Target: Knr4/Smi1-like domain-containing protein, from Gammaproteobacteria. Every structure and every binding outcome described here was computed by a predictive model; none was measured in the laboratory.

Target sequence: MAILTGAGLGQTDIDLLAKNFAVTFPDDYRDFLAKYNGLRVESPDYCDLPFDRVDNGYVSFDALFGHDVSNENYDISVMNDELLDELSFVENAVIIGIDPGDNGYVLITEGEQSGVYYWDRSCLHVDDAKQDYDIAGDEDSQHLYLLAGTFQQFFDILSGLTIQKGMSVSQGL
Starting binder sequence: MSRKSRKTRKTSKTRRRRRKLSKKKRKRILKRFLERIENNLKYAKIYPGDGNIPIAKRILKFIVNLIYRMIYYLGI

The predicted pose of the binder on its target:
Amino acid sequence: MAILTGAGLGQTDIDLLAKNFAVTFPDDYRDFLAKYNGLRVESPDYCDLPFDRVDNGYVSFDALFGHDVSNENYDISVMNDELLDELSFVENAVIIGIDPGDNGYVLITEGEQSGVYYWDRSCLHVDDAKQDYDIAGDEDSQHLYLLAGTFQQFFDILSGLTIQKGMSVSQGL
Amino acid sequence: MSRKSRKTRKTSKTRRRRRKLSKKKRKRILKRFLERIENNLKYAKIYPGDGNIPIAKRILKFIVNLIYRMIYYLGI
Repeated sequence: MAILTGAGLGQTDIDLLAKNFAVTFPDDYRDFLAKYNGLRVESPDYCDLPFDRVDNGYVSFDALFGHDVSNENYDISVMNDELLDELSFVENAVIIGIDPGDNGYVLITEGEQSGVYYWDRSCLHVDDAKQDYDIAGDEDSQHLYLLAGTFQQFFDILSGLTIQKGMSVSQGL
Repeated sequence: MSRKSRKTRKTSKTRRRRRKLSKKKRKRILKRFLERIENNLKYAKIYPGDGNIPIAKRILKFIVNLIYRMIYYLGI
């Protein structure tokens, strides 16, 4: 069972990345970029995050993106270039991660809606009896569900299920 | 409240964006979809063979949705 990370970023690269997204990164997300610069649960392992606001009681996790990582499918700039326009109705959003089915993990960096969200991009939960989403998506679908009020709160959950569970960690994202 | 003002324009913009994908960008996106599908198939190989039916159903949903979005998004 393995966790792959990027190479930690220097402050200049983090500043440039934030400028390119036209956002201010919160300090806890900056610390993640500096230390890990991406984090992936390598196949065939998987990670489910407990979450009781969907009928299944969980959301699946594949990766948090990094900057200048070797696999462009986990590169934050490449993935946002492809997908961020689909979130144009949300201010200050950056897609920071992905599940196995191209659903998203979205950081809203500031404002009343700040936090980390699960983006039900492939409509896995559209027929749920629960409809406890926090931000309605386009065409009343592809909603965003608040997972945590800060990146650190989210990362504590994730690391508790991965790194702290004893998964090996190596650089190679 | 916030959805009403954006509905019509987003639909049109999304359709036009998909029509403008370059050949190079389409190839990269196709490669990404295939990698995602391959990763999910690795999960299905391990878990359905081990008798874990709920995980197998979830993985199948991921694969079907990826294939559908690949066909729709790339126009193939």

## Trial 1: R28K

The replacement R28K, on the binder's second helix, ranked lower than the starting design, which remained the best design so far. Arg28 had packed against the target's Glu72 and Val78 and formed a salt bridge with its Glu82. Lys28 was not placed with confidence, so its contacts can't be read. Lysine keeps the positive charge, so charge alone probably wasn't enough here; arginine's larger, flatter head group may have mattered.

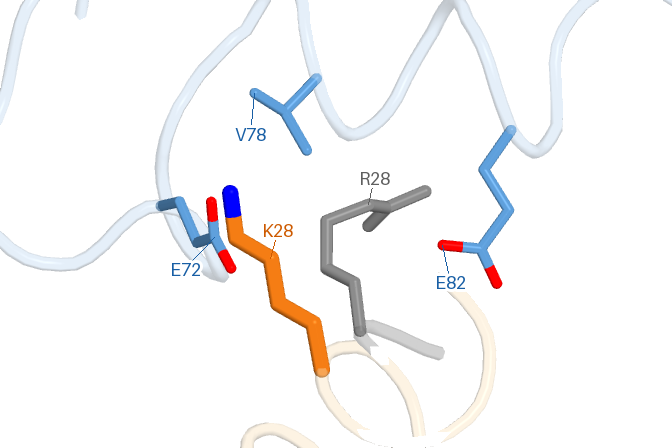
R28K, with the variant laid onto the earlier design's pose: old side chain gray, new one orange, and target residues Glu72, Val78 and Glu82 blue. In every panel, a dashed line is a polar contact in that particular model; the discussion ignores those that don't recur across predictions.

## Trial 2: K7M

K7M, on the first helix, left predicted affinity about where it was, and the best design so far was kept. Neither Lys7 nor Met7 held a steady contact with the target. The modelled pose shifted somewhat, with the binder's Arg58 now packing on the target's Tyr46 and Lys61 hydrogen-bonding to the backbone of Leu124, but these changes brought no predicted gain.

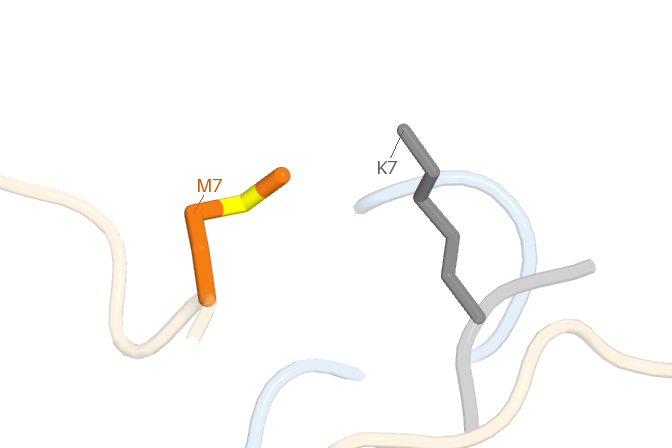
K7M, with the old binder laid onto the new pose; no target residue lies close enough to be drawn.

## Trial 3: R36F

With R36F, on the second helix, the design was expected to be a far weaker binder, and it was not carried forward. Arg36 had done three jobs: a hydrogen bond to the backbone of the target's Asn73, packing on Ile98, and a salt bridge with Asp102. Phe36 had no reliable placement. Phenylalanine is bulky enough to pack but has no charge to offer Asp102, which probably accounts for at least part of the large predicted loss.

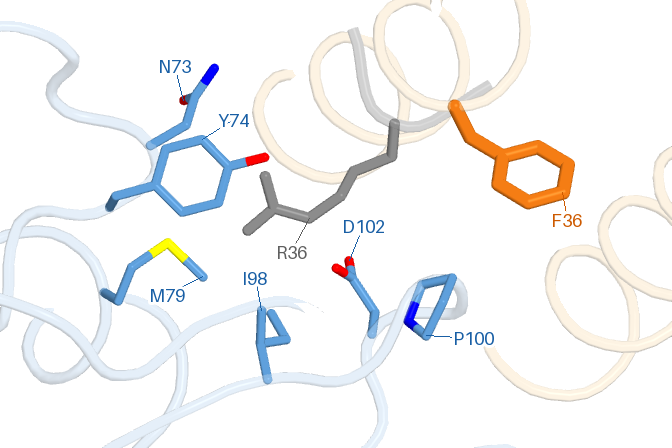
R36F, with the variant laid onto the earlier design's pose, shown with target residues Asn73, Tyr74, Met79, Ile98, Pro100 and Asp102.

## Trial 4: K10V

K10V, on the first helix, ranked about level with the best design so far, which stayed in place. Position 10 had no steady contact with the target as either lysine or valine. Arg58 and Lys61 picked up the same contacts with Tyr46 and Leu124 as in the K7M trial, again without a predicted benefit.

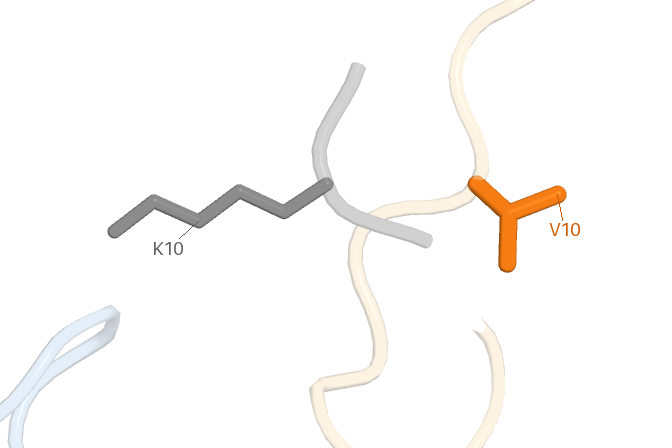
K10V, with the old binder laid onto the new pose; no target residue lies close enough to be drawn.

## Trial 5: T14L and Y43W

Two replacements were made together, T14L on the first helix and Y43W on the second. The pair ranked higher and became the best design so far. Tyr43 had packed on the target's Pro44, Asp45 and Tyr46 and hydrogen-bonded to the backbone of Asp45. Trp43 hydrogen-bonded to the backbone of both Pro44 and Asp45, and packed on Pro44 and Pro100. A large aromatic ring generally suits prolines, so Y43W may have helped. Position 14 touched nothing steadily before or after, but the two replacements were never separated, so the credit can't be assigned.

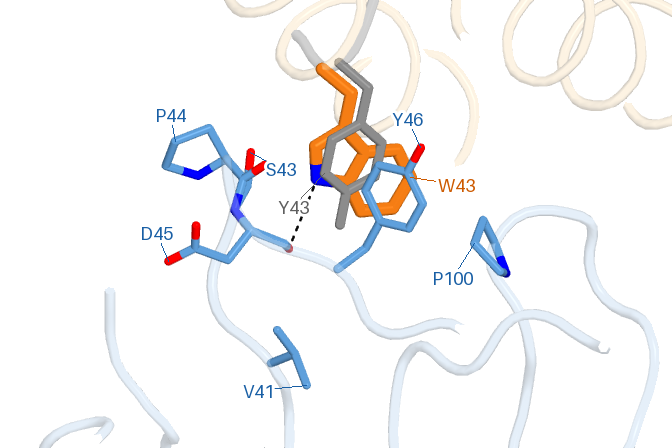
Y43W, shown with target residues Val41, Ser43, Pro44, Asp45, Tyr46 and Pro100.

## Trial 6: Y73E

Y73E, near the end of the third helix, brought a further predicted gain and was carried forward. Tyr73 had made only marginal contact with the target's Glu82. Glu73 formed a salt bridge with Arg121, although it also sat near two residues of its own charge, Glu86 and Asp102. The likeliest reading is that the attraction to Arg121 outweighed that repulsion.

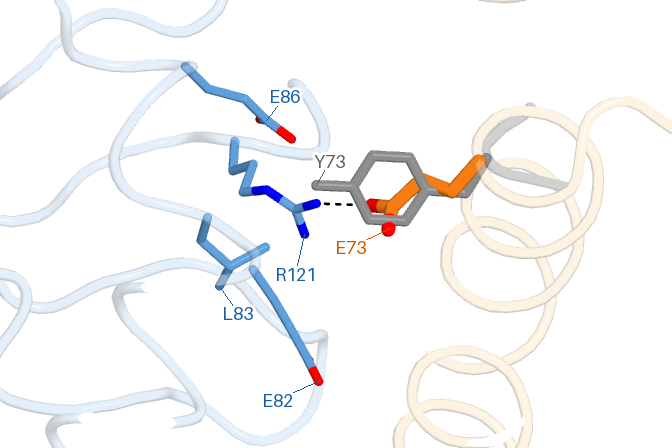
Y73E, shown with target residues Glu82, Leu83, Glu86 and Arg121.

## Trial 7: R6N and L66E

This trial joined R6N, on the first helix, with L66E, on the third. Predicted affinity fell sharply, and the best design so far was unchanged. Arg6 had no steady contact to lose, whereas Leu66 had packed on the target's Gly101. Neither new side chain was placed confidently. Putting a charge where a greasy side chain had packed is a plausible cause, but the trial doesn't isolate L66E from R6N.

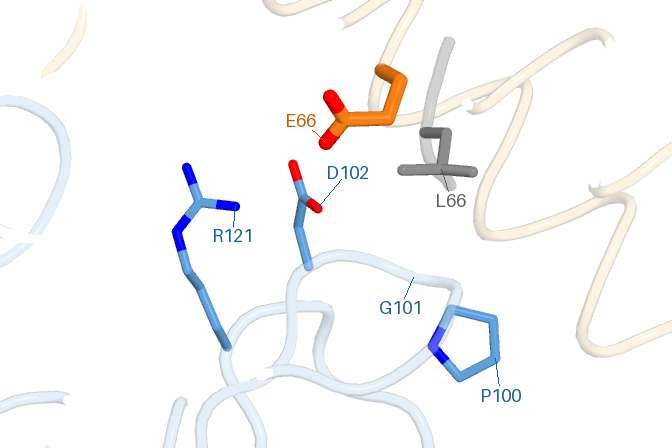
L66E, shown with target residues Pro100, Gly101, Asp102 and Arg121.

## Trial 8: R69E

R69E, on the third helix, was expected to be a weaker binder and was not kept. Arg69 had paired with the target's Glu86 while sitting close to the like-charged Arg121. Glu69 reversed this, pairing with Arg121 and sitting close to Glu86. Meanwhile the binder's Glu73 lost its own salt bridge with Arg121. The new acid thus seems to have replaced an existing attraction rather than added one, at the cost of the pairing with Glu86.

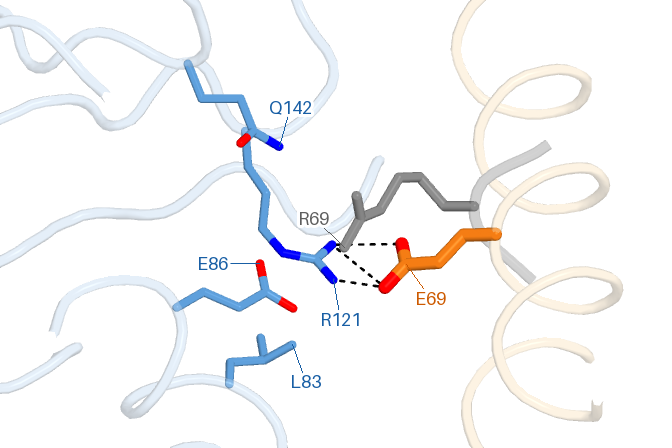
R69E, shown with target residues Leu83, Glu86, Arg121 and Gln142.

## Trial 9: K10H

K10H, on the first helix, made no real difference to the ranking, and the best design so far stood. In this background Lys10 had formed a salt bridge with the target's Glu139, which His10 did not. The binder's neighboring Arg9 took over that salt bridge and packed on Glu139 as well, which may be why the loss went unfelt.

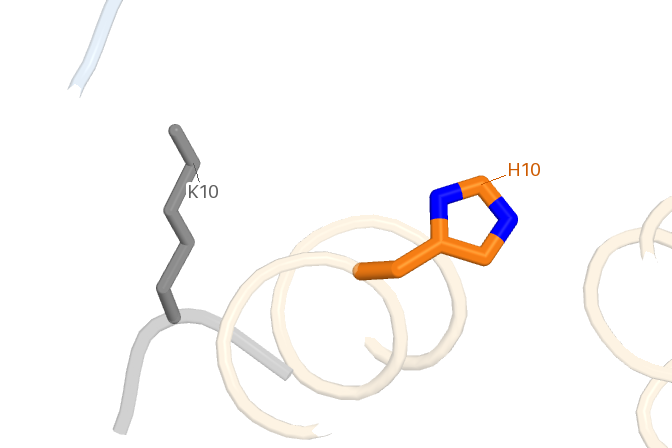
K10H, with the old binder laid onto the new pose; no target residue lies close enough to be drawn.

## Trial 10: R36I

R36I returned to position 36 on the second helix and ranked far lower, so it was dropped. Ile36 still packed on the target's Asp102, but the salt bridge with that residue, the hydrogen bond to the backbone of Asn73 and the packing on Ile98 were all gone. Arg28 also lost its contacts with Glu72 and Asn73. As with phenylalanine, an uncharged side chain probably could not satisfy Asp102.

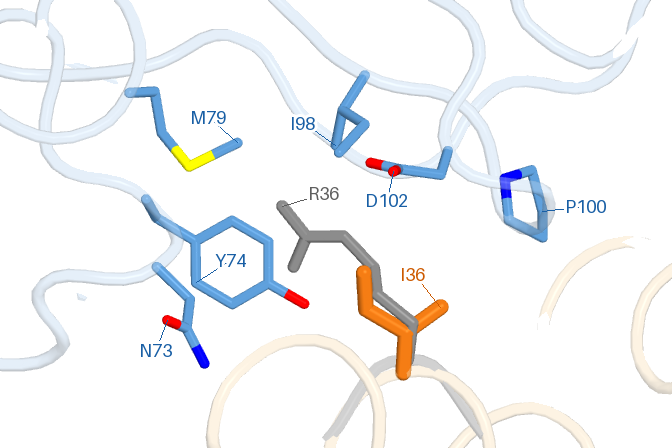
R36I, shown with target residues Asn73, Tyr74, Met79, Ile98, Pro100 and Asp102.

## Trial 11: F62D

F62D, on the third helix, gave a predicted loss, and the best design so far was retained. Phe62 had packed on the target's Ser60, Pro100, Gly101 and Leu124; Asp62 held no steady contact. Aspartate is small and charged, so it likely could not fill the space left by the aromatic ring. New polar contacts from Glu35 and Asn39 to the target's Arg40 did not make up the difference.

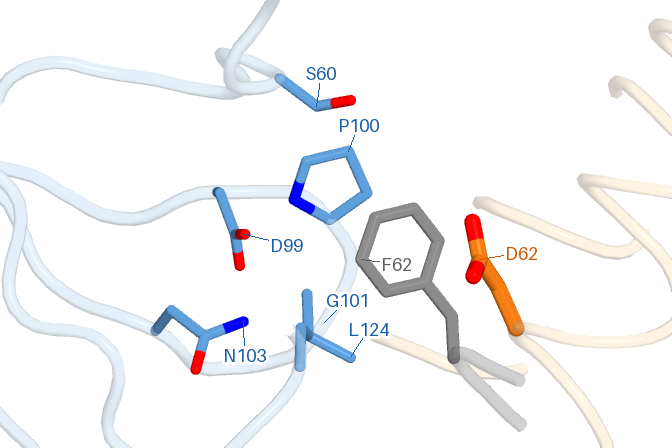
F62D, shown with target residues Ser60, Asp99, Pro100, Gly101, Asn103 and Leu124.

## Trial 12: R58Q

R58Q, on the third helix, ranked higher and became the best design so far. On paper Arg58 had looked well used: a salt bridge with the target's Asp48, hydrogen bonds to Tyr58 and Ser60, and packing on Tyr58. Gln58 gave up the salt bridge, kept its contacts with Tyr58 and hydrogen-bonded to Asn56. Elsewhere, contacts were both gained and lost. A neutral polar side chain does suit Asn56 and Tyr58, but the contacts don't clearly explain why it should surpass arginine.

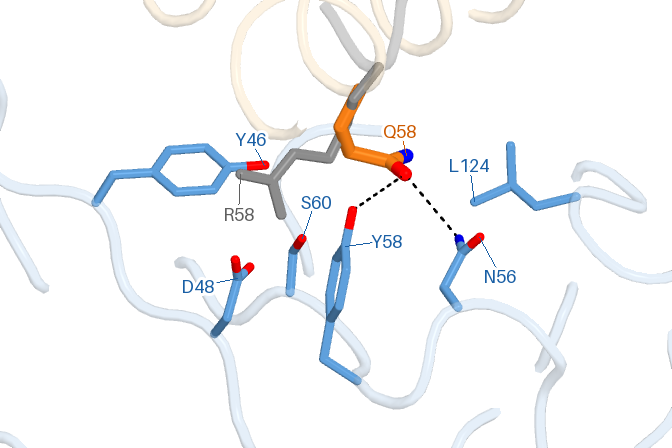
R58Q, shown with target residues Tyr46, Asp48, Asn56, Tyr58, Ser60 and Leu124.

## Trial 13: M1G and K10H

M1G, in the loop at the start of the chain, was combined with K10H on the first helix. The pair ranked lower and was not carried forward. Neither position had a steady contact with the target before or after. The one recorded change was the loss of a hydrogen bond from the backbone of the binder's Lys31 to the target's Asn73, and the contacts give no firm explanation for the drop.

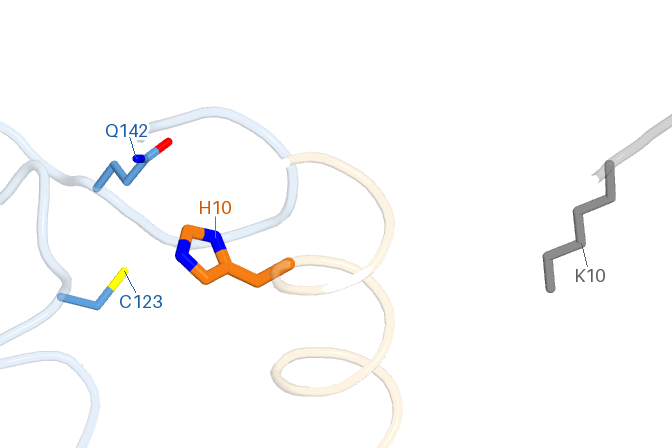
K10H, with the old binder laid onto the new pose, shown with target residues Cys123 and Gln142.

## Trial 14: K10H

K10H alone, on the same best design so far, left predicted affinity about the same, and that design was kept. The Lys31 backbone hydrogen bond to Asn73 disappeared here too, so its loss doesn't account for the previous result. The comparison points instead to M1G, alone or in combination with K10H, for reasons the contacts don't show.

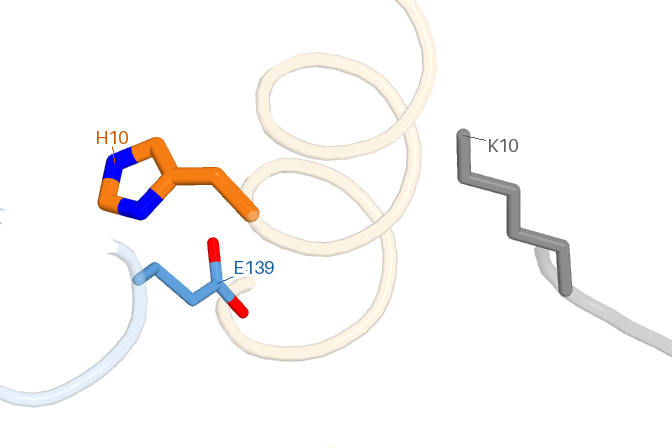
K10H, with the old binder laid onto the new pose, shown with target residue Glu139.

## Trial 15: R17L

R17L, on the first helix, was predicted to bind about as well as the best design so far, which was not replaced. Neither Arg17 nor Leu17 had a steady contact with the target. Trp43 gained a hydrogen bond to the backbone of Pro44, with no visible effect on the ranking.

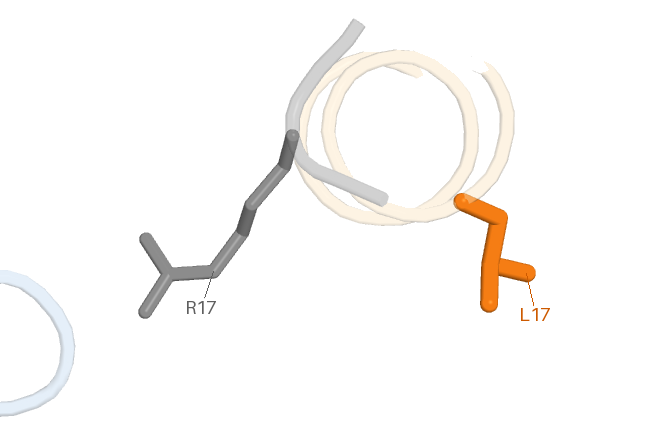
R17L, with the old binder laid onto the new pose; no target residue lies close enough to be drawn.

## The final design

The best design overall was the one from trial 12, carrying T14L, Y43W, Y73E and R58Q. It ranked far higher than the starting design, and its interface was modelled with confidence.

Final binder sequence: MSRKSRKTRKTSKLRRRRRKLSKKKRKRILKRFLERIENNLKWAKIYPGDGNIPIAKQILKFIVNLIYRMIYELGI

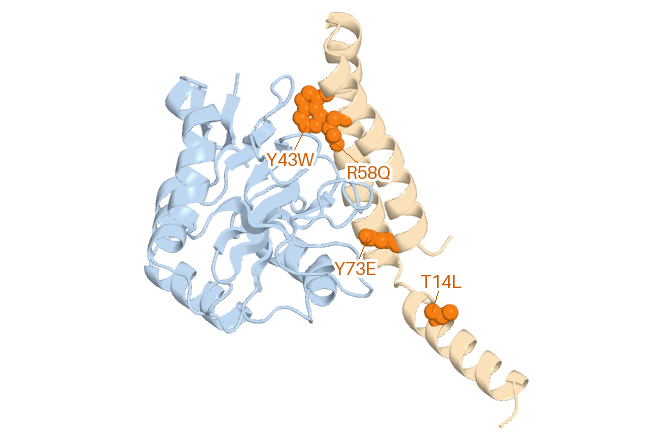
The whole final complex, with the target pale blue, the binder pale orange, and the side chains that differ from the start as orange spheres.

## What this target wants from a binder

The predictions favor a binder whose second and third helices carry the interface. On the second helix, position 36 wants arginine, which serves Asp102, Ile98 and the backbone of Asn73 together; both uncharged replacements were predicted to cost a great deal. Position 28 also favored arginine over lysine, beside Glu72 and Glu82. At position 43, tryptophan against Pro44 and Pro100 looks promising, though it was tested only alongside T14L.

On the third helix, position 62 favors a large aromatic side chain against Pro100, Gly101 and Leu124, and aspartate should be avoided there. Leucine at 66 is probably best left greasy, though L66E was tried only with R6N. Charges near the target's Glu86 and Arg121 need to be placed one by one: the predictions favored arginine at 69 and glutamate at 73. At 58, neutral glutamine was preferred to arginine, a reminder that a salt bridge is not always worth keeping.

The first helix appears tolerant at positions 7, 10 and 17, where replacements changed little. The start of the chain deserves more caution, since M1G together with K10H ranked lower while K10H alone did not.